# A helical minibinder against a YidB family protein

The target was a YidB family protein from Betaproteobacteria: MSFFDDALNLVKNQVSDESGTQSGVIGAIGELLNNSETGGLAGLVSKLQQGGLGEAVNSWVGTGNNQSVTASALQAALGSETVQALASKVGISPEMLSTGLAQMLPNAVDQLTPNGEVPSGDLLSQGMSMLQSKLFG

The starting binder, a 65-residue miniprotein: SRKKRVQEIINKYYLYLVWMKFKYERELEEAEKAGDKKLAKEIERKFKRMFRESHKRYLKKLKSQ

A model of the two together, with the target as the first chain:
């Protein structure tokens, strides 16, 4: 049991339901985009392409309108074991994670590729710095 | 309102902790894959310190509302 789990549980109990679910989904997106095994954004794109979501993912990286995906299609593309592991890490159900990813992942990828290009640097460190600035600044 | 500002601070801090947990787990995994037990301990100490410092700032931010 990591020392983070106790802290997260205490704060999660005070988070509103809508914001807590969204924060968990955004956290899972951060894990997907910065996991060394997946190769970051490029690895996530490849995994979704292998799962049959290539056109949707390409629309998210591009400069046009984002194609939507269903929660079930996204879960099939990522794999149920991956979704279950991520859901456990962020403290929400696999169903809530799949639904939230379908709703938020297209915009998150689009925002992380503002010119159709993957930004340089560590996305987790950049996200933490932005949150720290918004929280304390 | 004060209630909304406090709730926003709580929600943002929760997200910050989630991202900190993921960064810690990523760094620890890399150290363990390399078999570098000394680095793994340094990483744990770094993130415990980072958490303690962030938590102090969080509590001060809540009190100032």
């Amino acid at each position: 049991m990591s020392f983070f789990d106790d802290a997260l549980n205490l704060v999660k109990n005070q988070v509103s339901d809508e914001s807590g679910t969204q924060s968990g989904v955004i956290g899972a997106i951060g894990e997907l985009l910065n996991n060394s095994e997946t190769g970051g954004l490029a690895g996530l794109v490849s995994k979704l392409q292998q799962g049959g979501l290539g056109e949707a993912v390409n629309s998210w990286v591009g400069t046009g309108n984002n194609q939507s995906v269903t929660a079930s299609a996204l879960q099939a593309a990522l794999g149920s074991e991956t979704v279950q592991a991520l859901a456990s890490k962020v403290g929400i159900s696999p169903e809530m994670l799949s639904t939230g990813l379908a709703q938020m992942l297209p915009n998150a990828v689009d925002q992380l590729t503002p010119n159709g290009e993957v930004p340089s640097g560590d996305l987790l460190s950049q996200g933490m710095s932005m949150l720290q600035s918004k929280l304390f600044g | 309102s004060r209630k909304k500002r406090v709730q926003e601070i709580i929600n943002k801090y929760y997200l910050y902790l989630v991202w900190m947990k993921f960064k810690y787990e990523r760094e620890l995994e890399e150290a363990e894959k390399a078999g570098d037990k000394k680095l793994a301990k340094e990483i744990e100490r770094k993130f415990k310190r980072m958490f303690r410092e962030s938590h102090k700032r969080y509590l001060k931010k809540l009190k100032s509302q």

All structures here were computed, and every effect on binding is an estimate that has not been tested experimentally.

## Contacts with the two ends of the target

The first mutant combined L17V and E29K and was predicted to bind just as the starting design did. On the binder's first helix, L17 had rested against target L8 and V11, whereas valine met F4 and L8, trading one hydrophobic partner for another. Position 29 stayed clear of the target either way, and binder K21 lost its salt bridge to target D5. The starting design remained the running best.

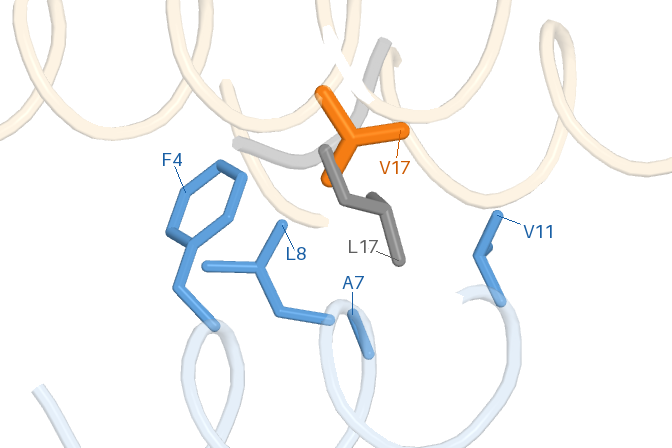
L17V beside target F4, A7, L8 and V11, with the old side chain gray, the new one orange and the target's residues blue. Throughout, dashed lines are the polar contacts of just the one model drawn; the description keeps to bonds found in a majority of the models.

With K12L and R57L, predicted binding went up sharply. K12 had only grazed target K134 and L135, but leucine settled against both. On the second helix, L57 kept the arginine's contact with target F136, while binder Y13 and Y16 gained F136 and L135, respectively. Replacing charges with hydrocarbon probably suited the target's greasy C-terminus, though neither substitution could be credited alone. This mutant became the running best.

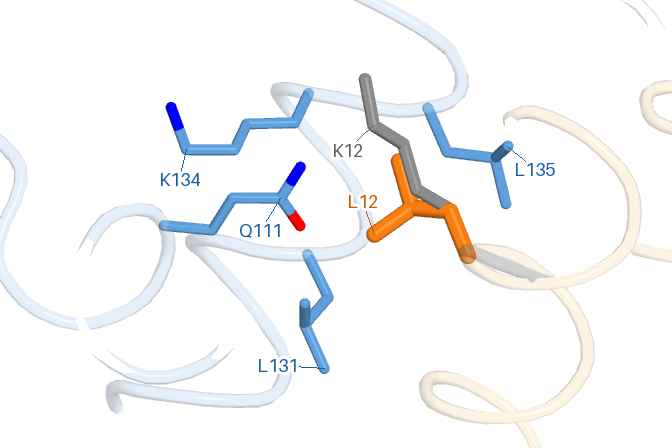
K12L near target Q111, L131, K134 and L135, with the old binder laid onto the new pose.

Modeled engagement waned with R26Y, F47V and L57A, so they were dropped. Tyrosine kept R26's contact with target L124 but could not replace its salt bridge to D122. V47 still reached target F3 and F4, and A57 still reached F136, both with less surface to offer. The lost charge pair or either smaller side chain could have been responsible.

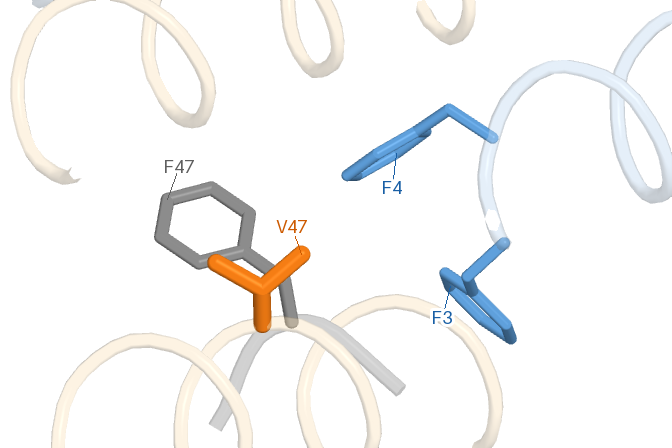
F47V beside target F3 and F4.

## The middle of the first helix and a flank of the second

For the L15I mutant, the computed strength of binding shrank, and leucine stayed. Both isomers touched target I26 and L131, but binder N11 lost I26, and binder W19 lost N34 and its hydrogen bond to the L123 backbone. Isoleucine branches close to the main chain, which may have disturbed how this stretch of helix was seated.

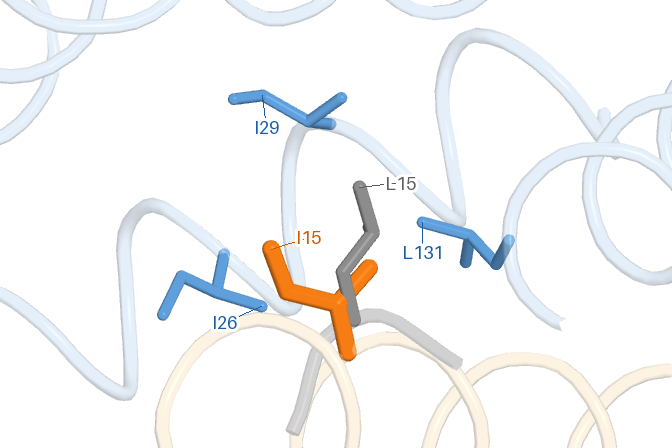
L15I among target I26, I29 and L131.

With Y13R and F22V, the binder was expected to bind far less avidly, and both were discarded. Y13 had lain against target V11, L135 and F136, and F22 against G30, E31, N34 and L124. The mutant could not be placed reliably on the target, so its contacts were unknown. Putting a charge among nonpolar residues and removing a broad ring were both plausible causes.

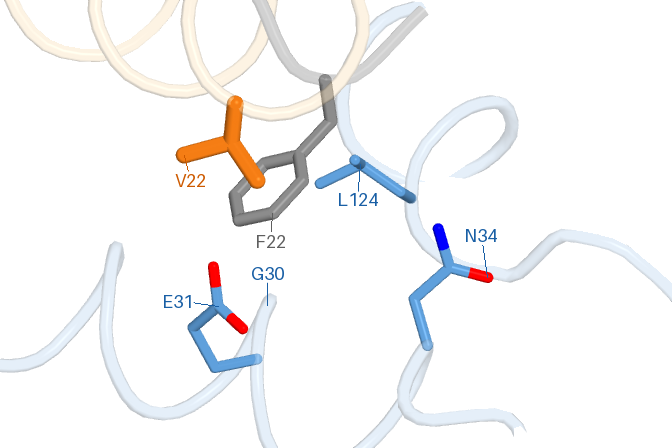
F22V with target G30, E31, N34 and L124.

Predicted binding went down with S54W, which was not kept. The small serine on the second helix had touched target F136, whereas tryptophan lay against Q132. Binder Y16 lost target L135, R26 lost L124, and W19 lost its bond to the L123 backbone, suggesting that the binder had shifted to accommodate the indole.

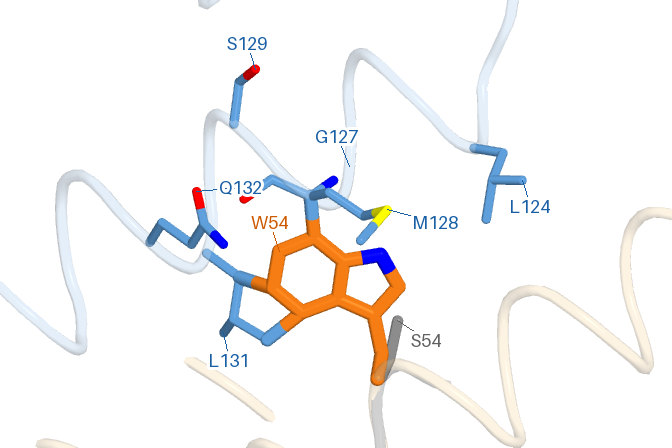
S54W near target L124, G127, M128, S129, L131 and Q132, with the old binder laid onto the new pose.

Engagement by the Y14L mutant was essentially unchanged in the model. The tyrosine had spread across target L8, V11, K12, V15, S23 and I26, and leucine retained only V11 and I26. That nonpolar pair may have supplied most of what the position contributed. With nothing gained, the running best kept Y14.

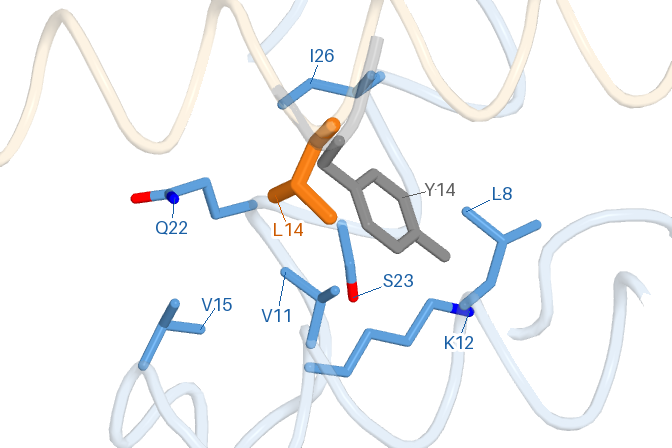
Y14L among target L8, V11, K12, V15, Q22, S23 and I26.

## Along the target's C-terminal helix

For the mutant with L12V and M20K, predicted affinity fell, and neither substitution was retained. V12 kept target L135 but exchanged K134 for L131. K20 met the same target residues as methionine, F4 and M128, yet brought a charge between them, presumably at some cost in desolvation. Binder Y13 also lost F136 and W19 lost L131, and a new hydrogen bond from binder E8 to target Q111 evidently did not compensate.

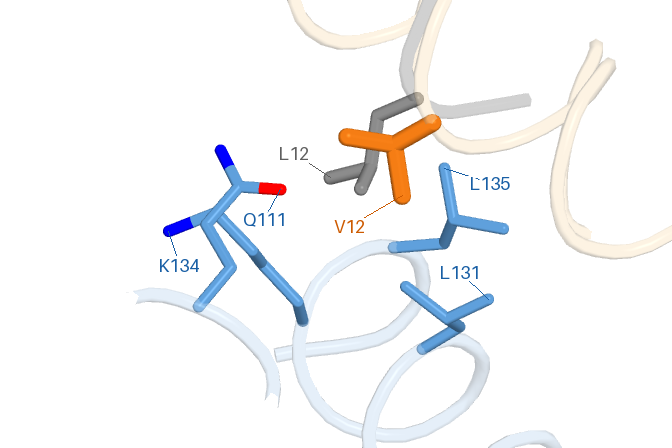
L12V near target Q111, L131, K134 and L135.

With F22W and R26N, the binder was likewise expected to bind less avidly. Despite its size, W22 held only target N34 and L124, giving up G30 and E31. The short, neutral N26 lost both the D122 salt bridge and the L124 contact. Either loss could have mattered, and the running best kept F22 and R26.

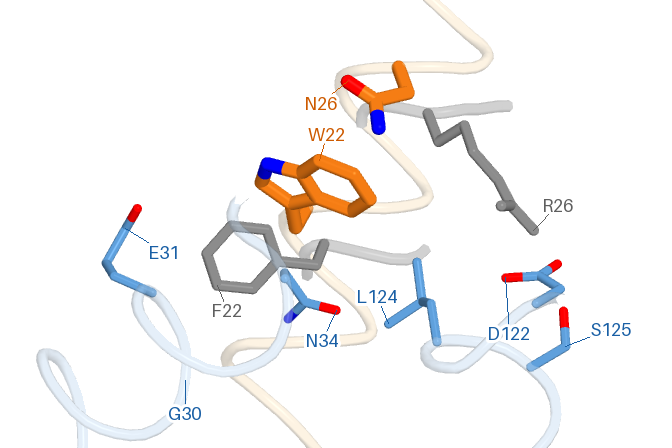
F22W and R26N with target G30, E31, N34, D122, L124 and S125.

Computed binding dropped with K23E, which was set aside. The lysine had hydrogen-bonded to target S125 and leaned on M128. Glutamate touched L124 and M128 but lost that bond, and binder R26 no longer paired with D122. An acid was probably unwelcome so near the target's aspartate.

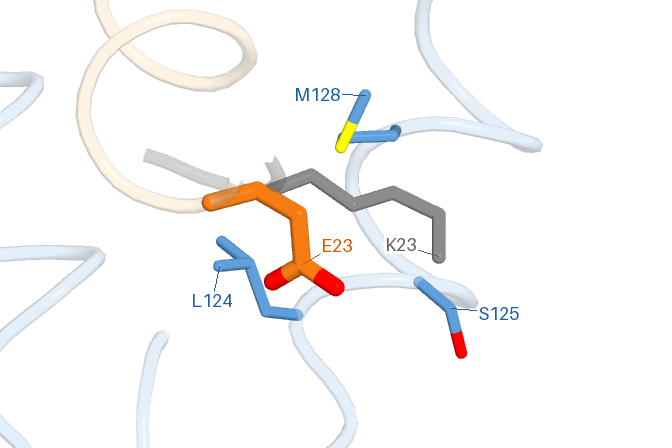
K23E beside target L124, S125 and M128.

Modeled engagement intensified with K23Y, which joined the running best. Tyrosine also gave up the hydrogen bond to target S125, but it covered L124, S125 and M128 together. A broad, uncharged ring seemed to suit this largely nonpolar ridge better than either charge, even though a few contacts elsewhere lapsed.

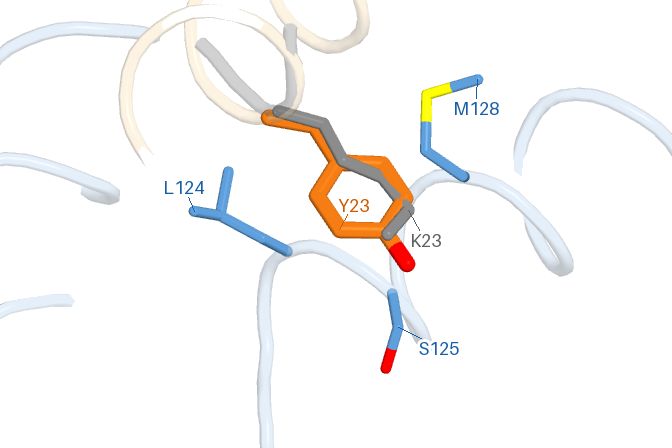
K23Y beside target L124, S125 and M128.

## The central pocket and its surroundings

For the mutant carrying W19Y and Y24D, predicted binding shrank drastically, and both were rejected. W19 had nestled among target L33, N34, L112, L123, L124, G127, M128 and L131, hydrogen-bonding to the backbone of L123 and L124. Tyrosine occupied the same pocket but lost L112, L123 and the backbone bonds. D24 still touched target F4, now offering a carboxylate in place of a ring. The poorer pocket fit was a likely cause, though the aspartate may have shared the blame.

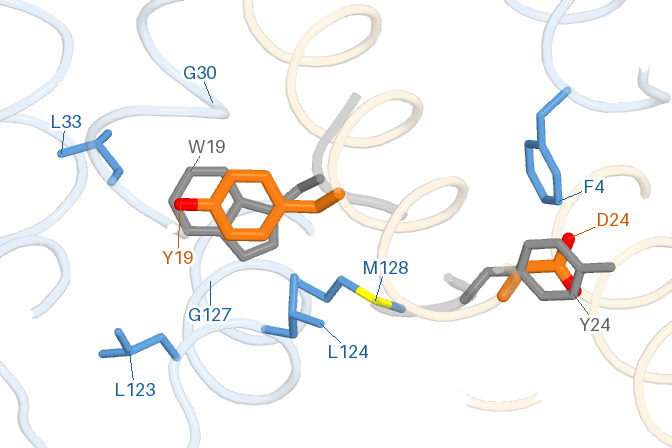
W19Y and Y24D with target F4, G30, L33, L123, L124, G127 and M128.

With F47L and F51K, the model pointed to less avid binding, so the running best stood. L47 kept target F4 and added F3, whereas K51 all but lost the contacts that phenylalanine had made with F3 and A7. The lysine looked the likelier culprit on this hydrophobic face, although it was not tested alone.

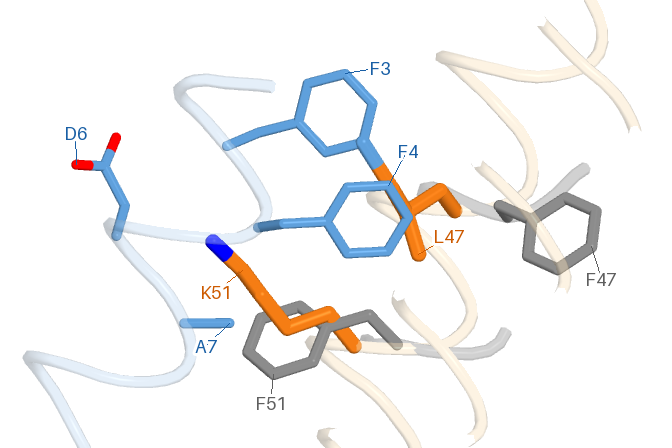
F51K and F47L near target F3, F4, D6 and A7.

Predicted binding declined with Y23H, K48D and M50D, and none was carried forward. The smaller H23 retained only target M128, leaving L124 and S125. D48 lost the lysine's contact with target F3, and D50 made no lasting contact where methionine had brushed M128. Shorter, more polar side chains apparently covered too little, despite new contacts from the first helix to target F4 and L8.

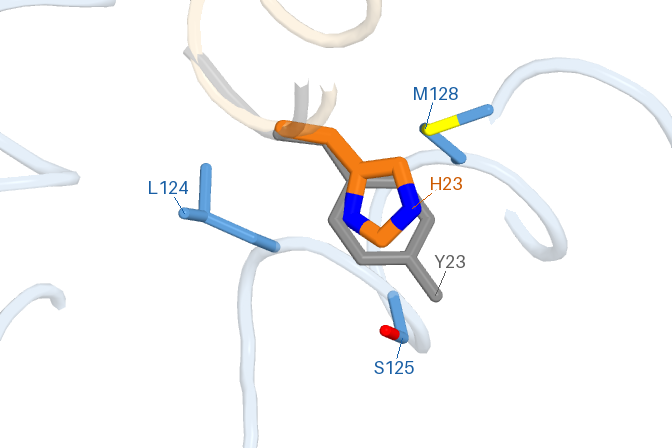
Y23H beside target L124, S125 and M128.

Engagement strengthened in the model with L15F and M50R, giving a new running best. F15 kept leucine's partners, target I26 and L131, and reached on to I29, A108 and L112. R50 hydrogen-bonded to target Q132, where methionine had contributed little. Fuller filling of the pocket and the new polar contact could both have helped. Binder W19 lost its bond to the L123 backbone, which was evidently not essential.

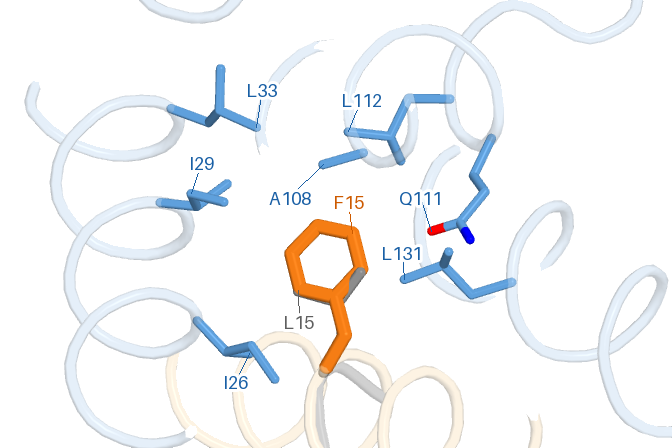
L15F among target I26, I29, L33, A108, Q111, L112 and L131.

## Along the target's N-terminal helix

For the mutant with I10T and F47G, computed binding strength held roughly steady, and the running best was unchanged. T10 preserved isoleucine's contacts with target Q14 and V15. G47 largely let go of target F4, while binder L17 and V18 gained L8 and Y16 formed a hydrogen bond to Q132. The ring at 47 therefore seemed dispensable, perhaps because other contacts compensated.

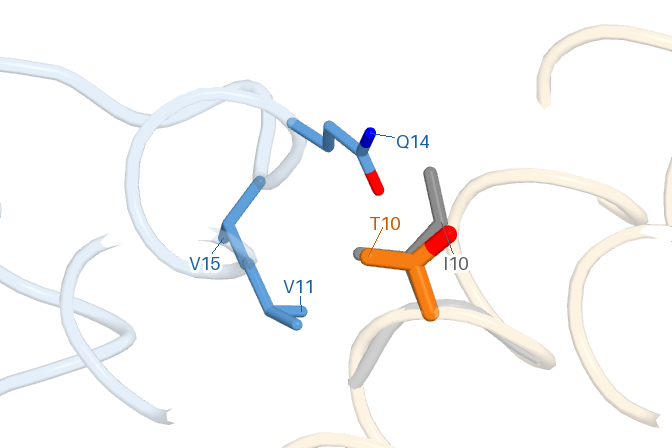
I10T beside target V11, Q14 and V15.

With H55Y, the binder was predicted to bind much less avidly, and histidine stayed. H55 had scarcely reached target L10 and V11, whereas tyrosine rested on L10 and hydrogen-bonded to Q14. Binder Y58 also gained Q14, but R50 lost its bond to Q132. These mostly favorable-looking changes did not explain so large a drop.

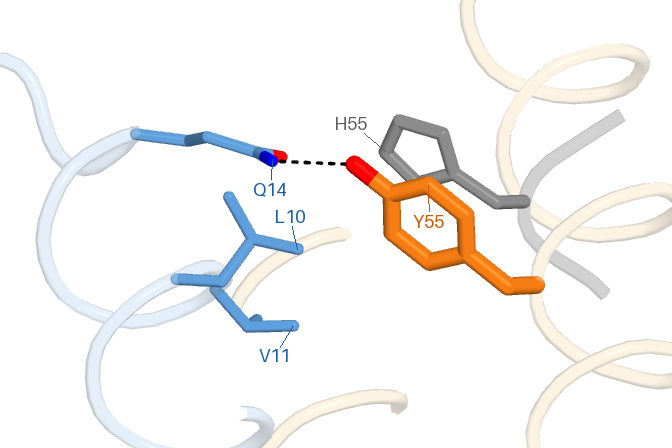
H55Y near target L10, V11 and Q14.

With Y13F, L17V and F47G, predicted binding went up, and all were kept. F13 retained target V11, L135 and F136, shedding a hydroxyl that this nonpolar site may not have needed. Position 17 moved from target V11 to A7 and L8, and G47 again made little contact. Binder Y16 gained a hydrogen bond to target Q132, F22 regained L124, and Y24 reached M128. L17V and F47G had each appeared in neutral mutants, hinting at a role for Y13F, but the combination itself might have been responsible.

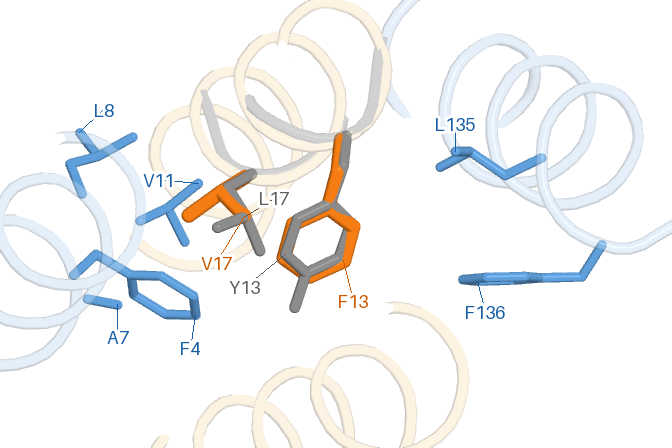
Y13F and L17V with target F4, A7, L8, V11, L135 and F136.

## What the target wants from a binder

That last mutant was the best overall, with a confidently modeled interface and far better predicted binding than the start. It carried K12L, Y13F, L15F, L17V, K23Y, F47G, M50R and R57L: SRKKRVQEIINLFYFYVVWMKFYYERELEEAEKAGDKKLAKEIERKGKRRFRESHKLYLKKLKSQ

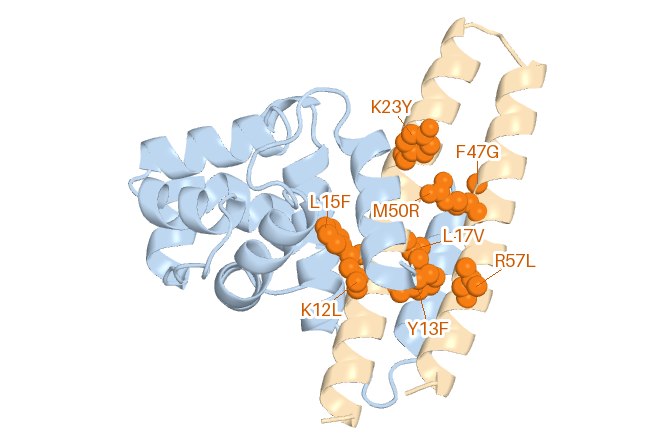
The whole final complex, with the target pale blue, the binder pale orange and side chains that differ from the start as orange spheres.

The predictions favored a first helix rich in aromatic side chains. At its center, binder W19 and F15 filled the hydrophobic pocket lined by target I26, L33, L112 and L131. Beside them, F22 covered target G30 and E31, Y23 lay across L124 and M128, M20 bridged F4 and M128, and R26 paired with D122. Target L135 and F136 were best served by nonpolar partners, namely binder L12, F13 and L57. On the second helix, the favored design offered F51 to the target's N-terminal helix and R50 to Q132. Binder positions 10, 14, 17 and 47 tolerated smaller residues, though much of this evidence came from combined substitutions.

The predictions argued against isoleucine at binder position 15, glutamate at 23, and bulky rings at 54 or 55. Less directly, they disfavored charges at 13, 20, 24 and 51, replacing W19 or F22, and giving up the arginine at 26.